Mutating a Nanobody Against a Bacterial Cupin Domain

The target is a bacterial cupin domain.

Target sequence: METYRITRIYADAAGDSHFQDLEIPLQDSGPIGFLSTGVTAGQVIFRKVNEGYDYDFHRAPARQYIALMDGEIEIETSLGVVRRFGPGEVLLVEDTRGKGHRSRNLQAAVRQSIFITLPPSD

Starting nanobody binder, numbered sequentially rather than by an antibody scheme: QVKLEESGGGLVQAGGSLRLSCAASGSYVENLDVGWFRQAPGKEREFVADISWSGSKIYYADSVKGRFTIYRDNYKNTVYLQMNSLKPEDTAVYYCNALSAKRNASYWGQGTQVTVSS

Modelled complex:
């Protein structure tokens, strides 16, 4: 089965944040390729963040996808697990409560991303 | 923009109580999820408690569970942290943090100092 890999960040019942690897199923859709089912979304937000970005532990303000367009970032969960992400990767950020995560730019450069917000889960 | 003002900090003896307030003002303050964090000198900021905008979802860090109570008054756009049975290790600057899904943003207050003497 064809899949699209993304990384999820979520809070557990204890309020700790975690990474989860997701494989979104794709269906053969003929000449246009392999497509997932559609997802109802809210806003599309274009973002530039200054070089030297280093945001201490914070929660996601909303459930959202983040598509990384350039540069590299490092994300740390509340339990100290660290992962790095670069251009072309998609994150699903859902730790809207609890301890949150920390994020920082790995390069001294302005970094671009696209946010796609989702309805609240509860 | 949303502005947050913390108040209620101060000096208190161990075993004592304080109530912190986080008052929100500005546009669209009605639907803010609010949390409290604290930071002692030389340490990383740590989570204390949070409350959803409706008040229906509340979580406490283990270190404060049973001693601290978070609650809100949505008429005043204010979230409170009642801190009982205070210990010297609770000494920190306490910050409120508000999340706005509508603005895809979070906001931090300036902090209020809590000092617990032994």
């Amino acid at each position: 089965m064809e899949t699209y890999r993304i990384t999820r960040i979520y809070a557990d019942a204890a309020g700790d944040s975690h990474f989860q690897d997701l494989e979104i199923p794709l269906q053969d859709s003929g000449p246009i390729g392999f497509l997932s089912t559609g997802v109802t979304a809210g806003q599309v937000i274009f973002r530039k963040v200054n070089e030297g970005y280093d945001y201490d532990f914070h929660r996601a303000p909303a459930r959202q996808y983040i598509a990384l367009m350039d540069g590299e970032i490092e994300i740390e969960t509340s339990l100290g697990v660290v992962r790095r992400f670069g251009p072309g990767e998609v994150l699903l950020v859902e730790d809207t409560r609890g301890k949150g995560h920390r994020s920082r730019n790995l390069q001294a450069a302005v970094r671009q991303s696209i946010f796609i917000t989702l309805p609240p889960s509860d | 923009q949303v502005k947050l003002e913390e108040s209620g900090g101060g000096l208190v003896q161990a075993g004592g109580s304080l109530r912190l307030s986080c008052a929100a003002s500005g546009s669209y303050v009605e639907n803010l999820d609010v949390g409290w964090f604290r930071q002692a000198p030389g340490k990383e900021r740590e989570f204390v408690a949070d409350i959803s905008w409706s008040g229906s979802k509340i979580y406490y860090a283990d270190s404060v569970k049973g001693r601290f109570t978070i609650y809100r008054d949505n008429y005043k756009n204010t979230v409170y942290l009642q801190m009982n049975s205070l210990k010297p290790e609770d000494t920190a600057v306490y910050y409120c943090n508000a999340l706005s899904a509508k603005r895809n943003a979070s906001y931090w207050g300036q902090g209020t100092q809590v000092t617990v003497s032994s």

All structures and outcomes here come from computation, not from experimental measurement.

1. The binder's CDR3 loop takes A101L, N104Y and A105S. N104 rests on target I45 and hydrogen-bonds to target Q64, while both alanines graze target P61. Should this variant bind worse than its parent, the starting sequence? Prediction: Yes, worse, and the mutations are dropped. No reliable binding pose emerges. Tyrosine may be too large for the asparagine's place, though any of the three changes could be responsible.

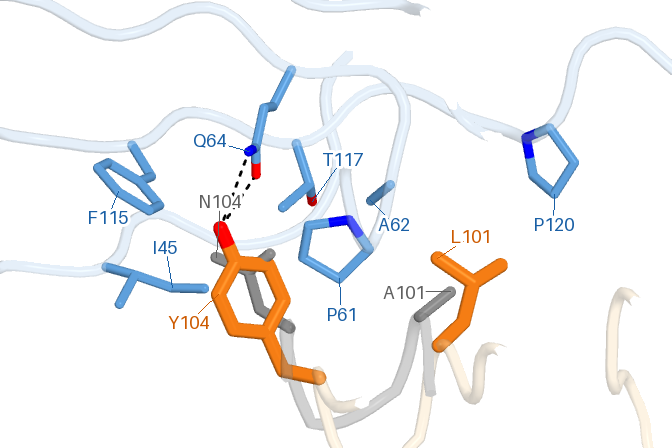
Binder N104Y and A101L near target I45, P61 and Q64, with old side chains gray, new ones orange and target residues blue. Throughout, dashed lines are the polar contacts of just the one model drawn; a bond that most other predictions lack is treated as absent in the text.

2. In CDR3, binder S100 brushes target P61, and binder S106 hydrogen-bonds to target Y55. Do S100R and S106N strengthen binding? Prediction: No, binding gets weaker, and the parent sequence stands. The variant cannot be placed confidently on the target. Longer side chains may crowd these loop residues or upset the hydrogen bond.

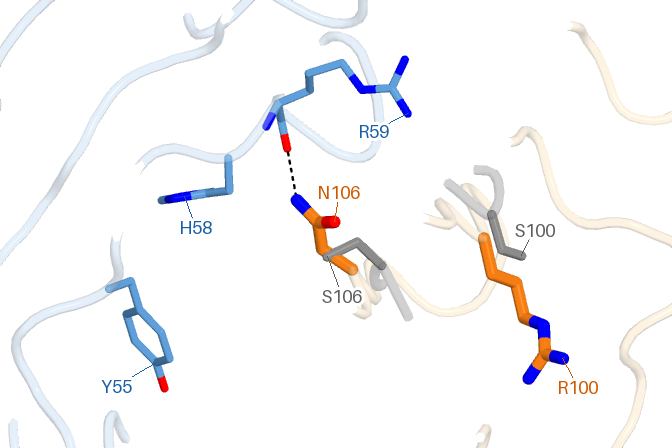
Binder S106N and S100R with target Y55, H58 and R59.

3. Imagine a binder differing only by D50N, N97E and A105F. In CDR2, D50 forms a salt bridge with target R59, leans on target R97 and hydrogen-bonds to the target G98 backbone. In CDR3, N97 hydrogen-bonds to target R59 and A105 grazes target P61. How would affinity compare? Prediction: Lower than that of the parent sequence, with no dependable pose. Neutralizing D50 plausibly costs the salt bridge, and an acid at binder position 97 does not appear to compensate.

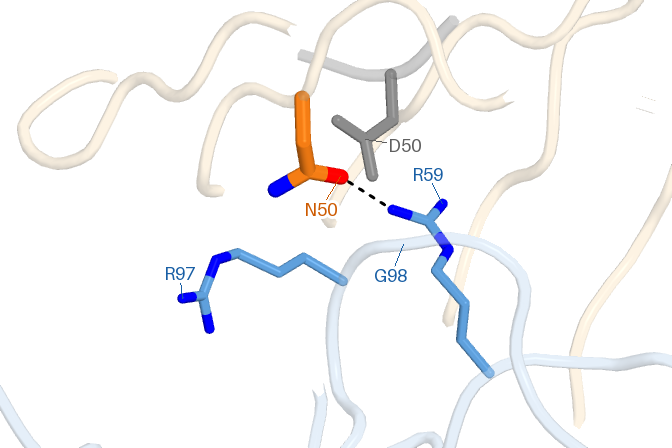
Binder D50N beside target R59, R97 and G98.

4. Binder L99, in CDR3, lies against target R59, P61 and T96, while binder A105 just reaches that proline. Does L99R with A105S improve binding, or is it a liability? Prediction: It is a liability, and the new contacts are uncertain. Arginine would replace a nonpolar contact with a positive charge beside target R59, which may repel it.

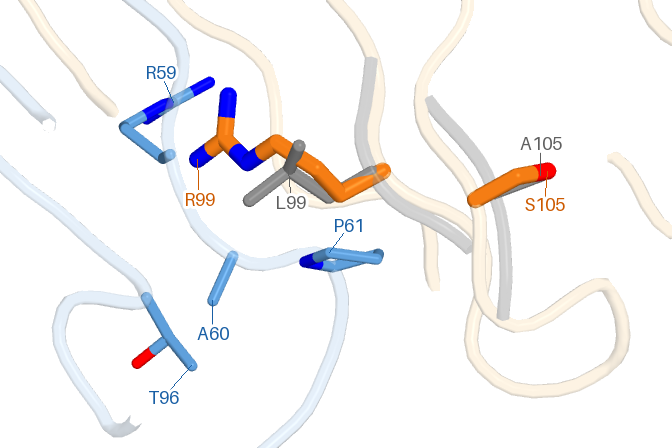
Binder L99R and A105S, overlaid on the parent's pose, near target R59, P61 and T96.

5. This step combines Y59I, L99F and S106W. Binder Y59, in CDR2, skims target A13; binder L99 covers target R59, P61 and T96; and binder S106 bonds to target Y55. Is the set likely to strengthen binding? Prediction: No, it probably weakens it. No convincing complex forms, perhaps because two new aromatic rings overcrowd CDR3, although their effect cannot be separated from that of Y59I.

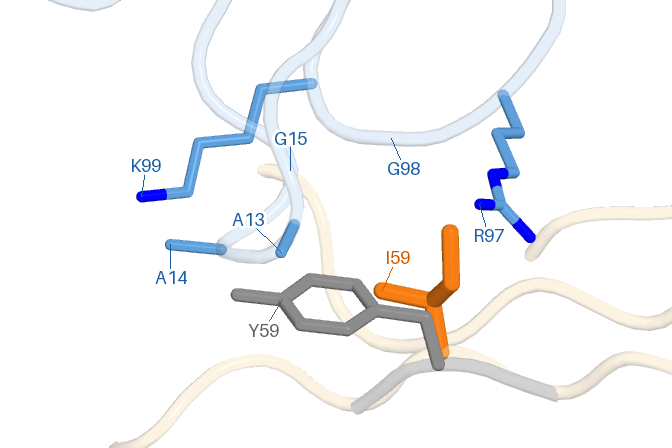
Binder Y59I, overlaid on the parent's pose, near target A13, G15 and R97.

6. Binder G35, in CDR1, lightly touches target R59, the arginine that binder D50 pairs with and binder L99 lies against. Should a variant carrying G35Q, D50S and L99F bind worse than the parent sequence? Prediction: Yes, worse, with its position on the target unresolved. A likely reason is that the arginine loses its countercharge while the space around it narrows.

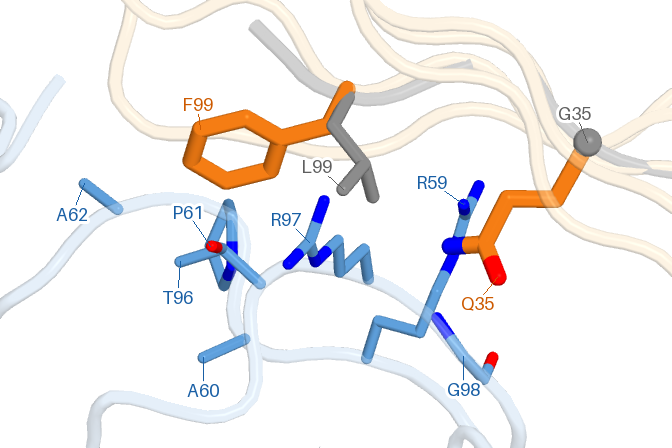
Binder L99F and G35Q, overlaid on the parent's pose, near target R59, P61 and T96.

7. G35D and D50Y alter the binder glycine that brushes target R59 and the aspartate that forms a salt bridge with it. Do they strengthen binding? Prediction: No, binding gets weaker, so the starting sequence remains the parent. No trustworthy pose is found. An acid at position 35 apparently cannot make up for a bulky, neutral ring at position 50.

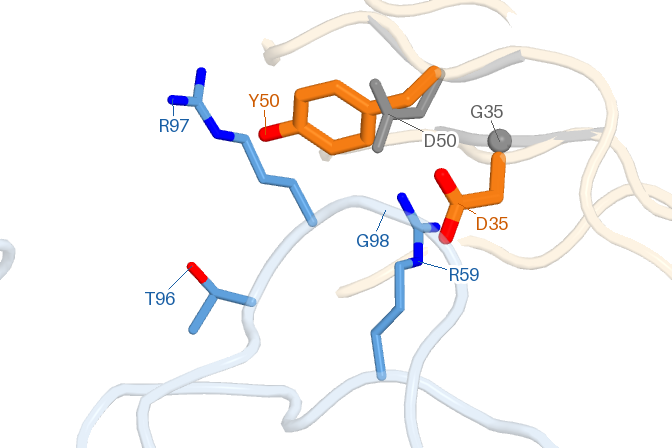
Binder D50Y and G35D, overlaid on the parent's pose, near target R59, R97 and G98.

8. Picture the binder with only V34T in CDR1 and Y59F in CDR2. V34 makes marginal contact with target R59, as Y59 does with target A13. How would affinity compare? Prediction: Higher, and this variant becomes the parent sequence. Binder T34 still only grazes the target, but binder F59 settles against target A14, G15 and G98. Losing the hydroxyl may let the ring fit these small residues, though the threonine could also contribute. Elsewhere, binder R45 gains a backbone hydrogen bond to target D56, binder N97 loses its backbone bond to target R59, and binder E44 nears the like-charged target E76.

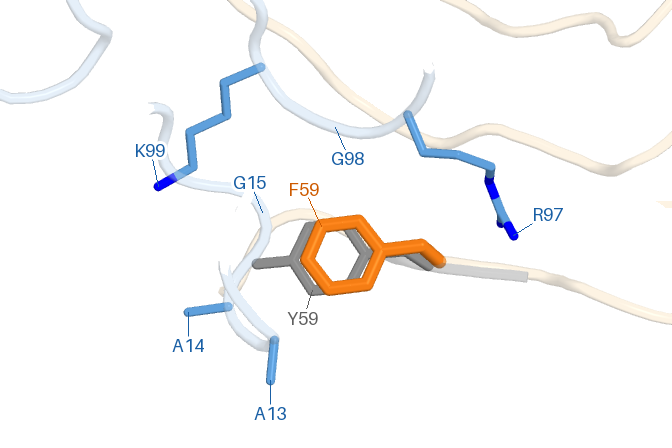
Binder Y59F with target A13, A14, G15 and G98.

9. Binder N97 still hydrogen-bonds to target R59, and binder A101 skims target P61 and A62. Does N97F with A101M improve binding, or is it a liability? Prediction: It is a serious liability, leaving no credible pose. Phenylalanine's side chain cannot supply the hydrogen bond, and both replacements may be too bulky for this target loop.

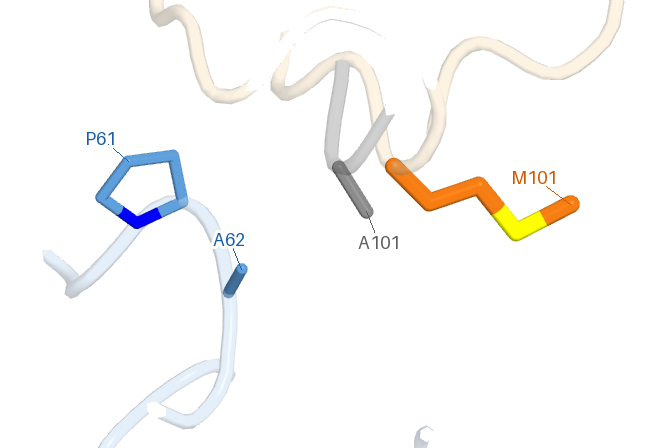
Binder A101M, overlaid on the parent's pose, beside target P61 and A62.

10. The mutations are I58D in CDR2, S100L and S106V. Binder I58 and S100 just reach target R97 and P61, respectively, and binder S106 hydrogen-bonds to target Y55. Are they likely to strengthen binding? Prediction: No, they probably weaken it greatly. The new contacts cannot be established, but valine lacks the hydroxyl that bonds to the tyrosine, which may explain part of the loss.

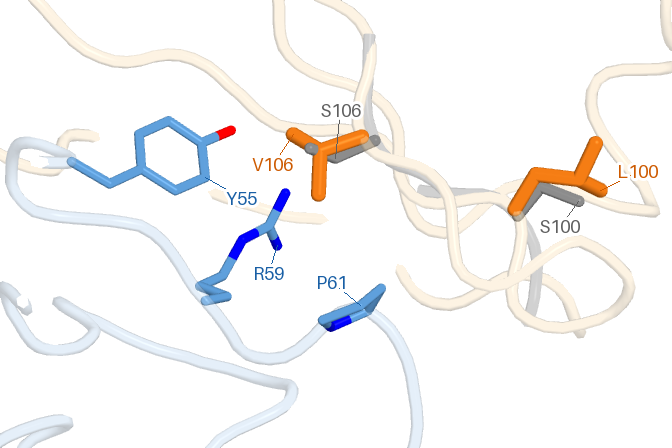
Binder S106V and S100L with target Y55, R59 and P61.

11. Binder D50 now forms salt bridges with both target R59 and R97 and bonds to the target G98 backbone. Binder L99 rests on target R59 and P61. Should D50E with L99S bind worse than the parent sequence? Prediction: Yes, far worse, without a settled pose. Glutamate keeps the charge but may overshoot its partners, while serine offers little of leucine's nonpolar surface.

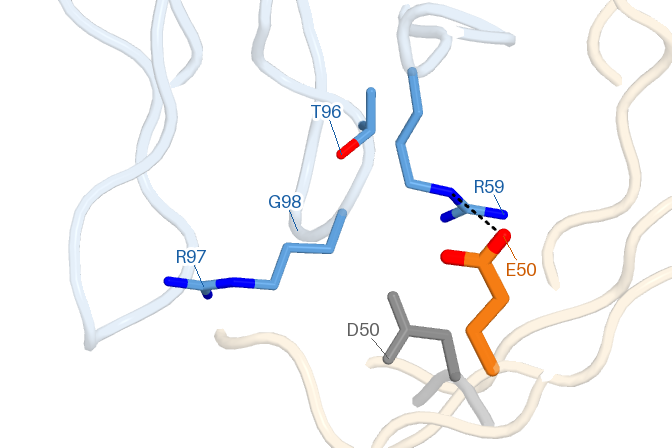
Binder D50E among target R59, T96, R97 and G98.

12. Here D50E comes with K57Y and A105H. Binder D50 bridges the two target arginines, the backbone of binder K57 in CDR2 hydrogen-bonds to target R97, and binder A105 brushes target P61. Does the combination strengthen binding? Prediction: No, binding gets much weaker, and the pose is again undetermined. Two losses sharing D50E suggest that the acid's length matters, although neither isolates it.

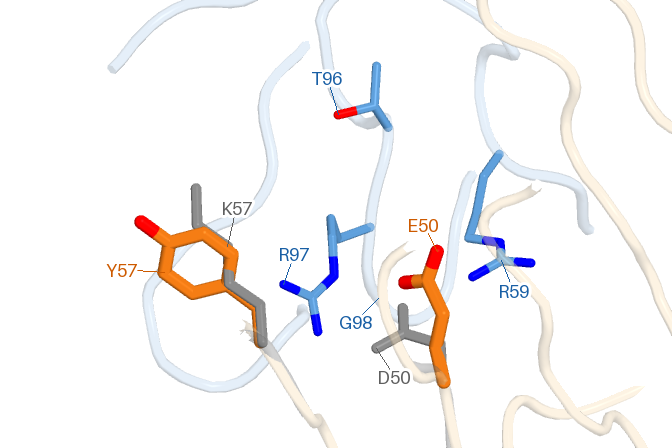
Binder D50E and K57Y, overlaid on the parent's pose, near target R59, R97 and G98.

13. Suppose the binder changes only by F59I and S106D. F59 lies against target A14, G15 and G98, and S106 hydrogen-bonds to target Y55. How would affinity compare? Prediction: Higher, and both mutations enter the parent sequence. Binder I59 contacts target G15 and R97, while binder D106 keeps the bond to target Y55 and also presses against it. Binder D50 and K57 gain packing with target R97 and D122, respectively, though binder R45 loses its backbone bond to target D56. A carboxylate is a good acceptor for a tyrosine hydroxyl, and isoleucine may suit the nonpolar stem of arginine, so either change could help.

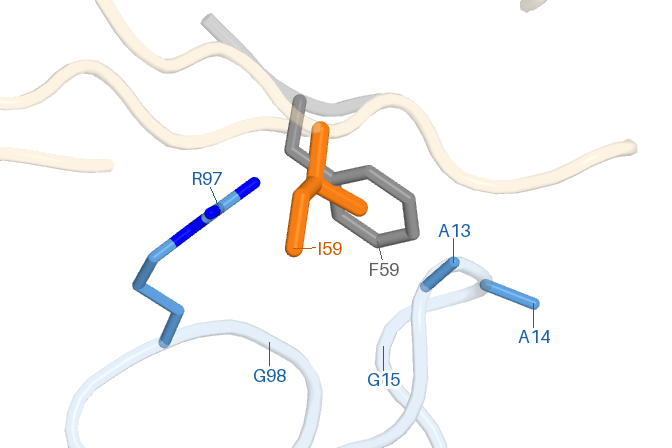
Binder F59I with target A14, G15, R97 and G98.

14. Binder K57 sits against target D122, and binder D106 both bonds to and rests on target Y55. Does K57Y with D106V improve binding, or is it a liability? Prediction: It is a major liability, and the pair is discarded. Binder Y57 lies along target R97 with a backbone hydrogen bond, and binder V106 contacts target P61 instead of Y55. These contacts seem a poor exchange for the bond to Y55 and a positive charge near D122.

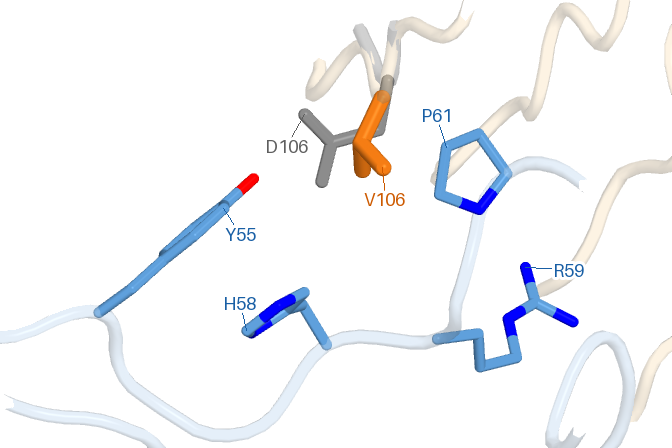
Binder D106V with target Y55, H58, R59 and P61.

15. This step makes T34V, K57I and I59Y. Binder T34 grazes target R59, binder K57 meets target D122, and binder I59 fits against target G15 and R97. Is stronger binding likely? Prediction: No, it is probably far weaker, and no reliable complex emerges. Restoring two starting residues may undo earlier gains, while isoleucine removes the charge beside the target's aspartate.

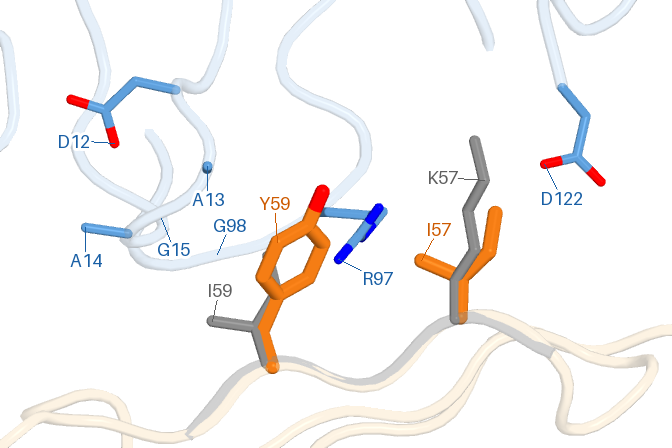
Binder I59Y and K57I, overlaid on the parent's pose, near target G15, R97 and D122.

16. T34V is now paired with K57R, changing the binder threonine that skims target R59 and the lysine beside target D122. Should this variant bind worse than the parent sequence? Prediction: Yes, much worse, with no clear pose. Both mutations are conservative in shape or charge, and the parent's contacts do not explain so large a loss.

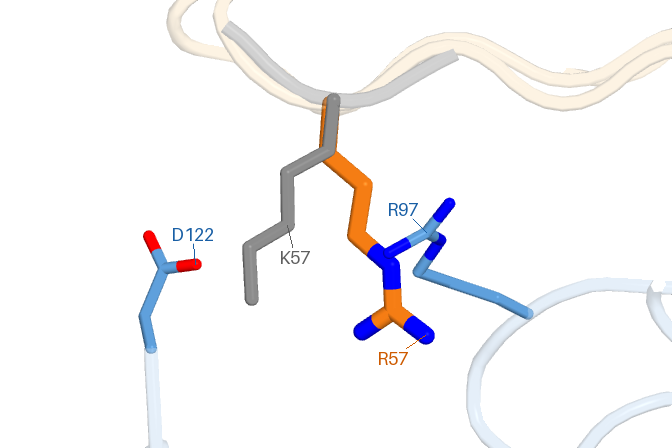
Binder K57R, overlaid on the parent's pose, near target R97 and D122.

17. Binder V29 and N31, in CDR1, have no consistent contact with the target, while binder K57 rests on target D122. Do V29T, N31R and K57R strengthen binding? Prediction: Yes, and the variant becomes the parent sequence. Binder T29 and R31 still make no lasting contact. Binder R57 lies against both target D122 and R97, despite sharing the latter's charge. Its broader contact may help, but indirect CDR1 effects cannot be excluded. Since K57R is tolerated here, suspicion for the previous loss shifts toward T34V.

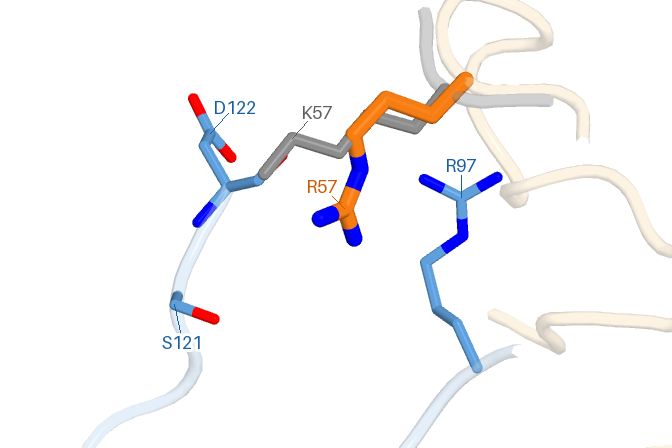
Binder K57R with target R97, S121 and D122.

18. Imagine changing the binder only by R57I and I59Y. R57 contacts target R97 and D122, and I59 contacts target G15 and R97. How would affinity compare? Prediction: Far lower, so the parent sequence is kept. Binder I57 touches target R97 and makes a backbone hydrogen bond to it but gives up target D122, while binder Y59 merely skims target A13, R97 and G98. Looser packing and the lost charge are plausible causes. Binder N97 also loses its backbone bond to target R59 and binder E44 approaches target E76, but both shifts accompany the gain in step 8 too.

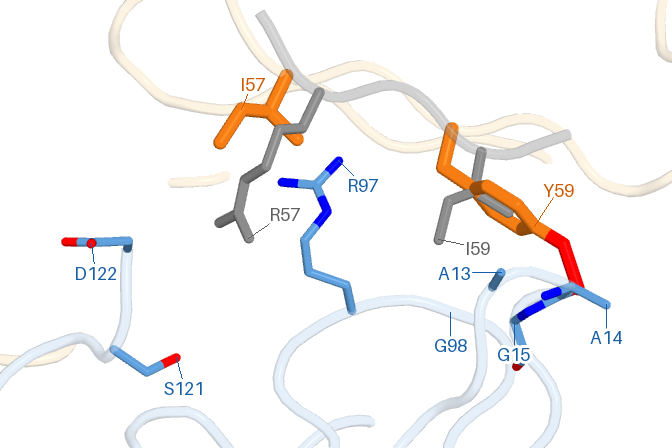
Binder I59Y and R57I with target A13, G15, R97 and D122.

The best design overall comes from step 17 and carries V29T, N31R, V34T, K57R, Y59I and S106D. It is predicted to bind far better than the starting sequence, with moderate confidence in the modelled interface.

Final binder sequence: QVKLEESGGGLVQAGGSLRLSCAASGSYTERLDTGWFRQAPGKEREFVADISWSGSRIIYADSVKGRFTIYRDNYKNTVYLQMNSLKPEDTAVYYCNALSAKRNADYWGQGTQVTVSS

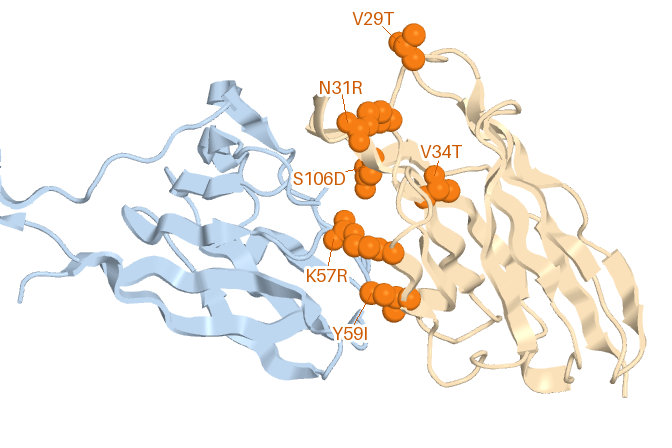
The whole final complex, with the target pale blue, the binder pale orange and side chains that differ from the start as orange spheres.

The predictions favor a binder built around the target's R59 and R97. Binder position 50 suits a short acid, aspartate, which pairs with both arginines and bonds to the target G98 backbone. Binder N97 supplies hydrogen bonds to target R59, and binder L99 gives aliphatic cover to target R59 and P61. Binder N104 meets target I45 and Q64. The binder's framework, never varied, also takes part: F37 lies on target R59, F47 on target G98 and K99, E44 pairs with target R102, and R45 and W108 hydrogen-bond to the target F57 backbone and Y55, respectively.

Around this core, the favored binder has aspartate at 106 to bond with target Y55, a hydrophobic residue without a hydroxyl at 59, and a long positive side chain at 57 near target D122. Threonine at 34 also seems preferred, for reasons the contacts do not reveal. Because every step changes several residues, these preferences are inferences. The predictions argue against replacing binder D50, N97 or L99, crowding position 35, putting valine at 106, removing the charge at 57 or returning to tyrosine at 59.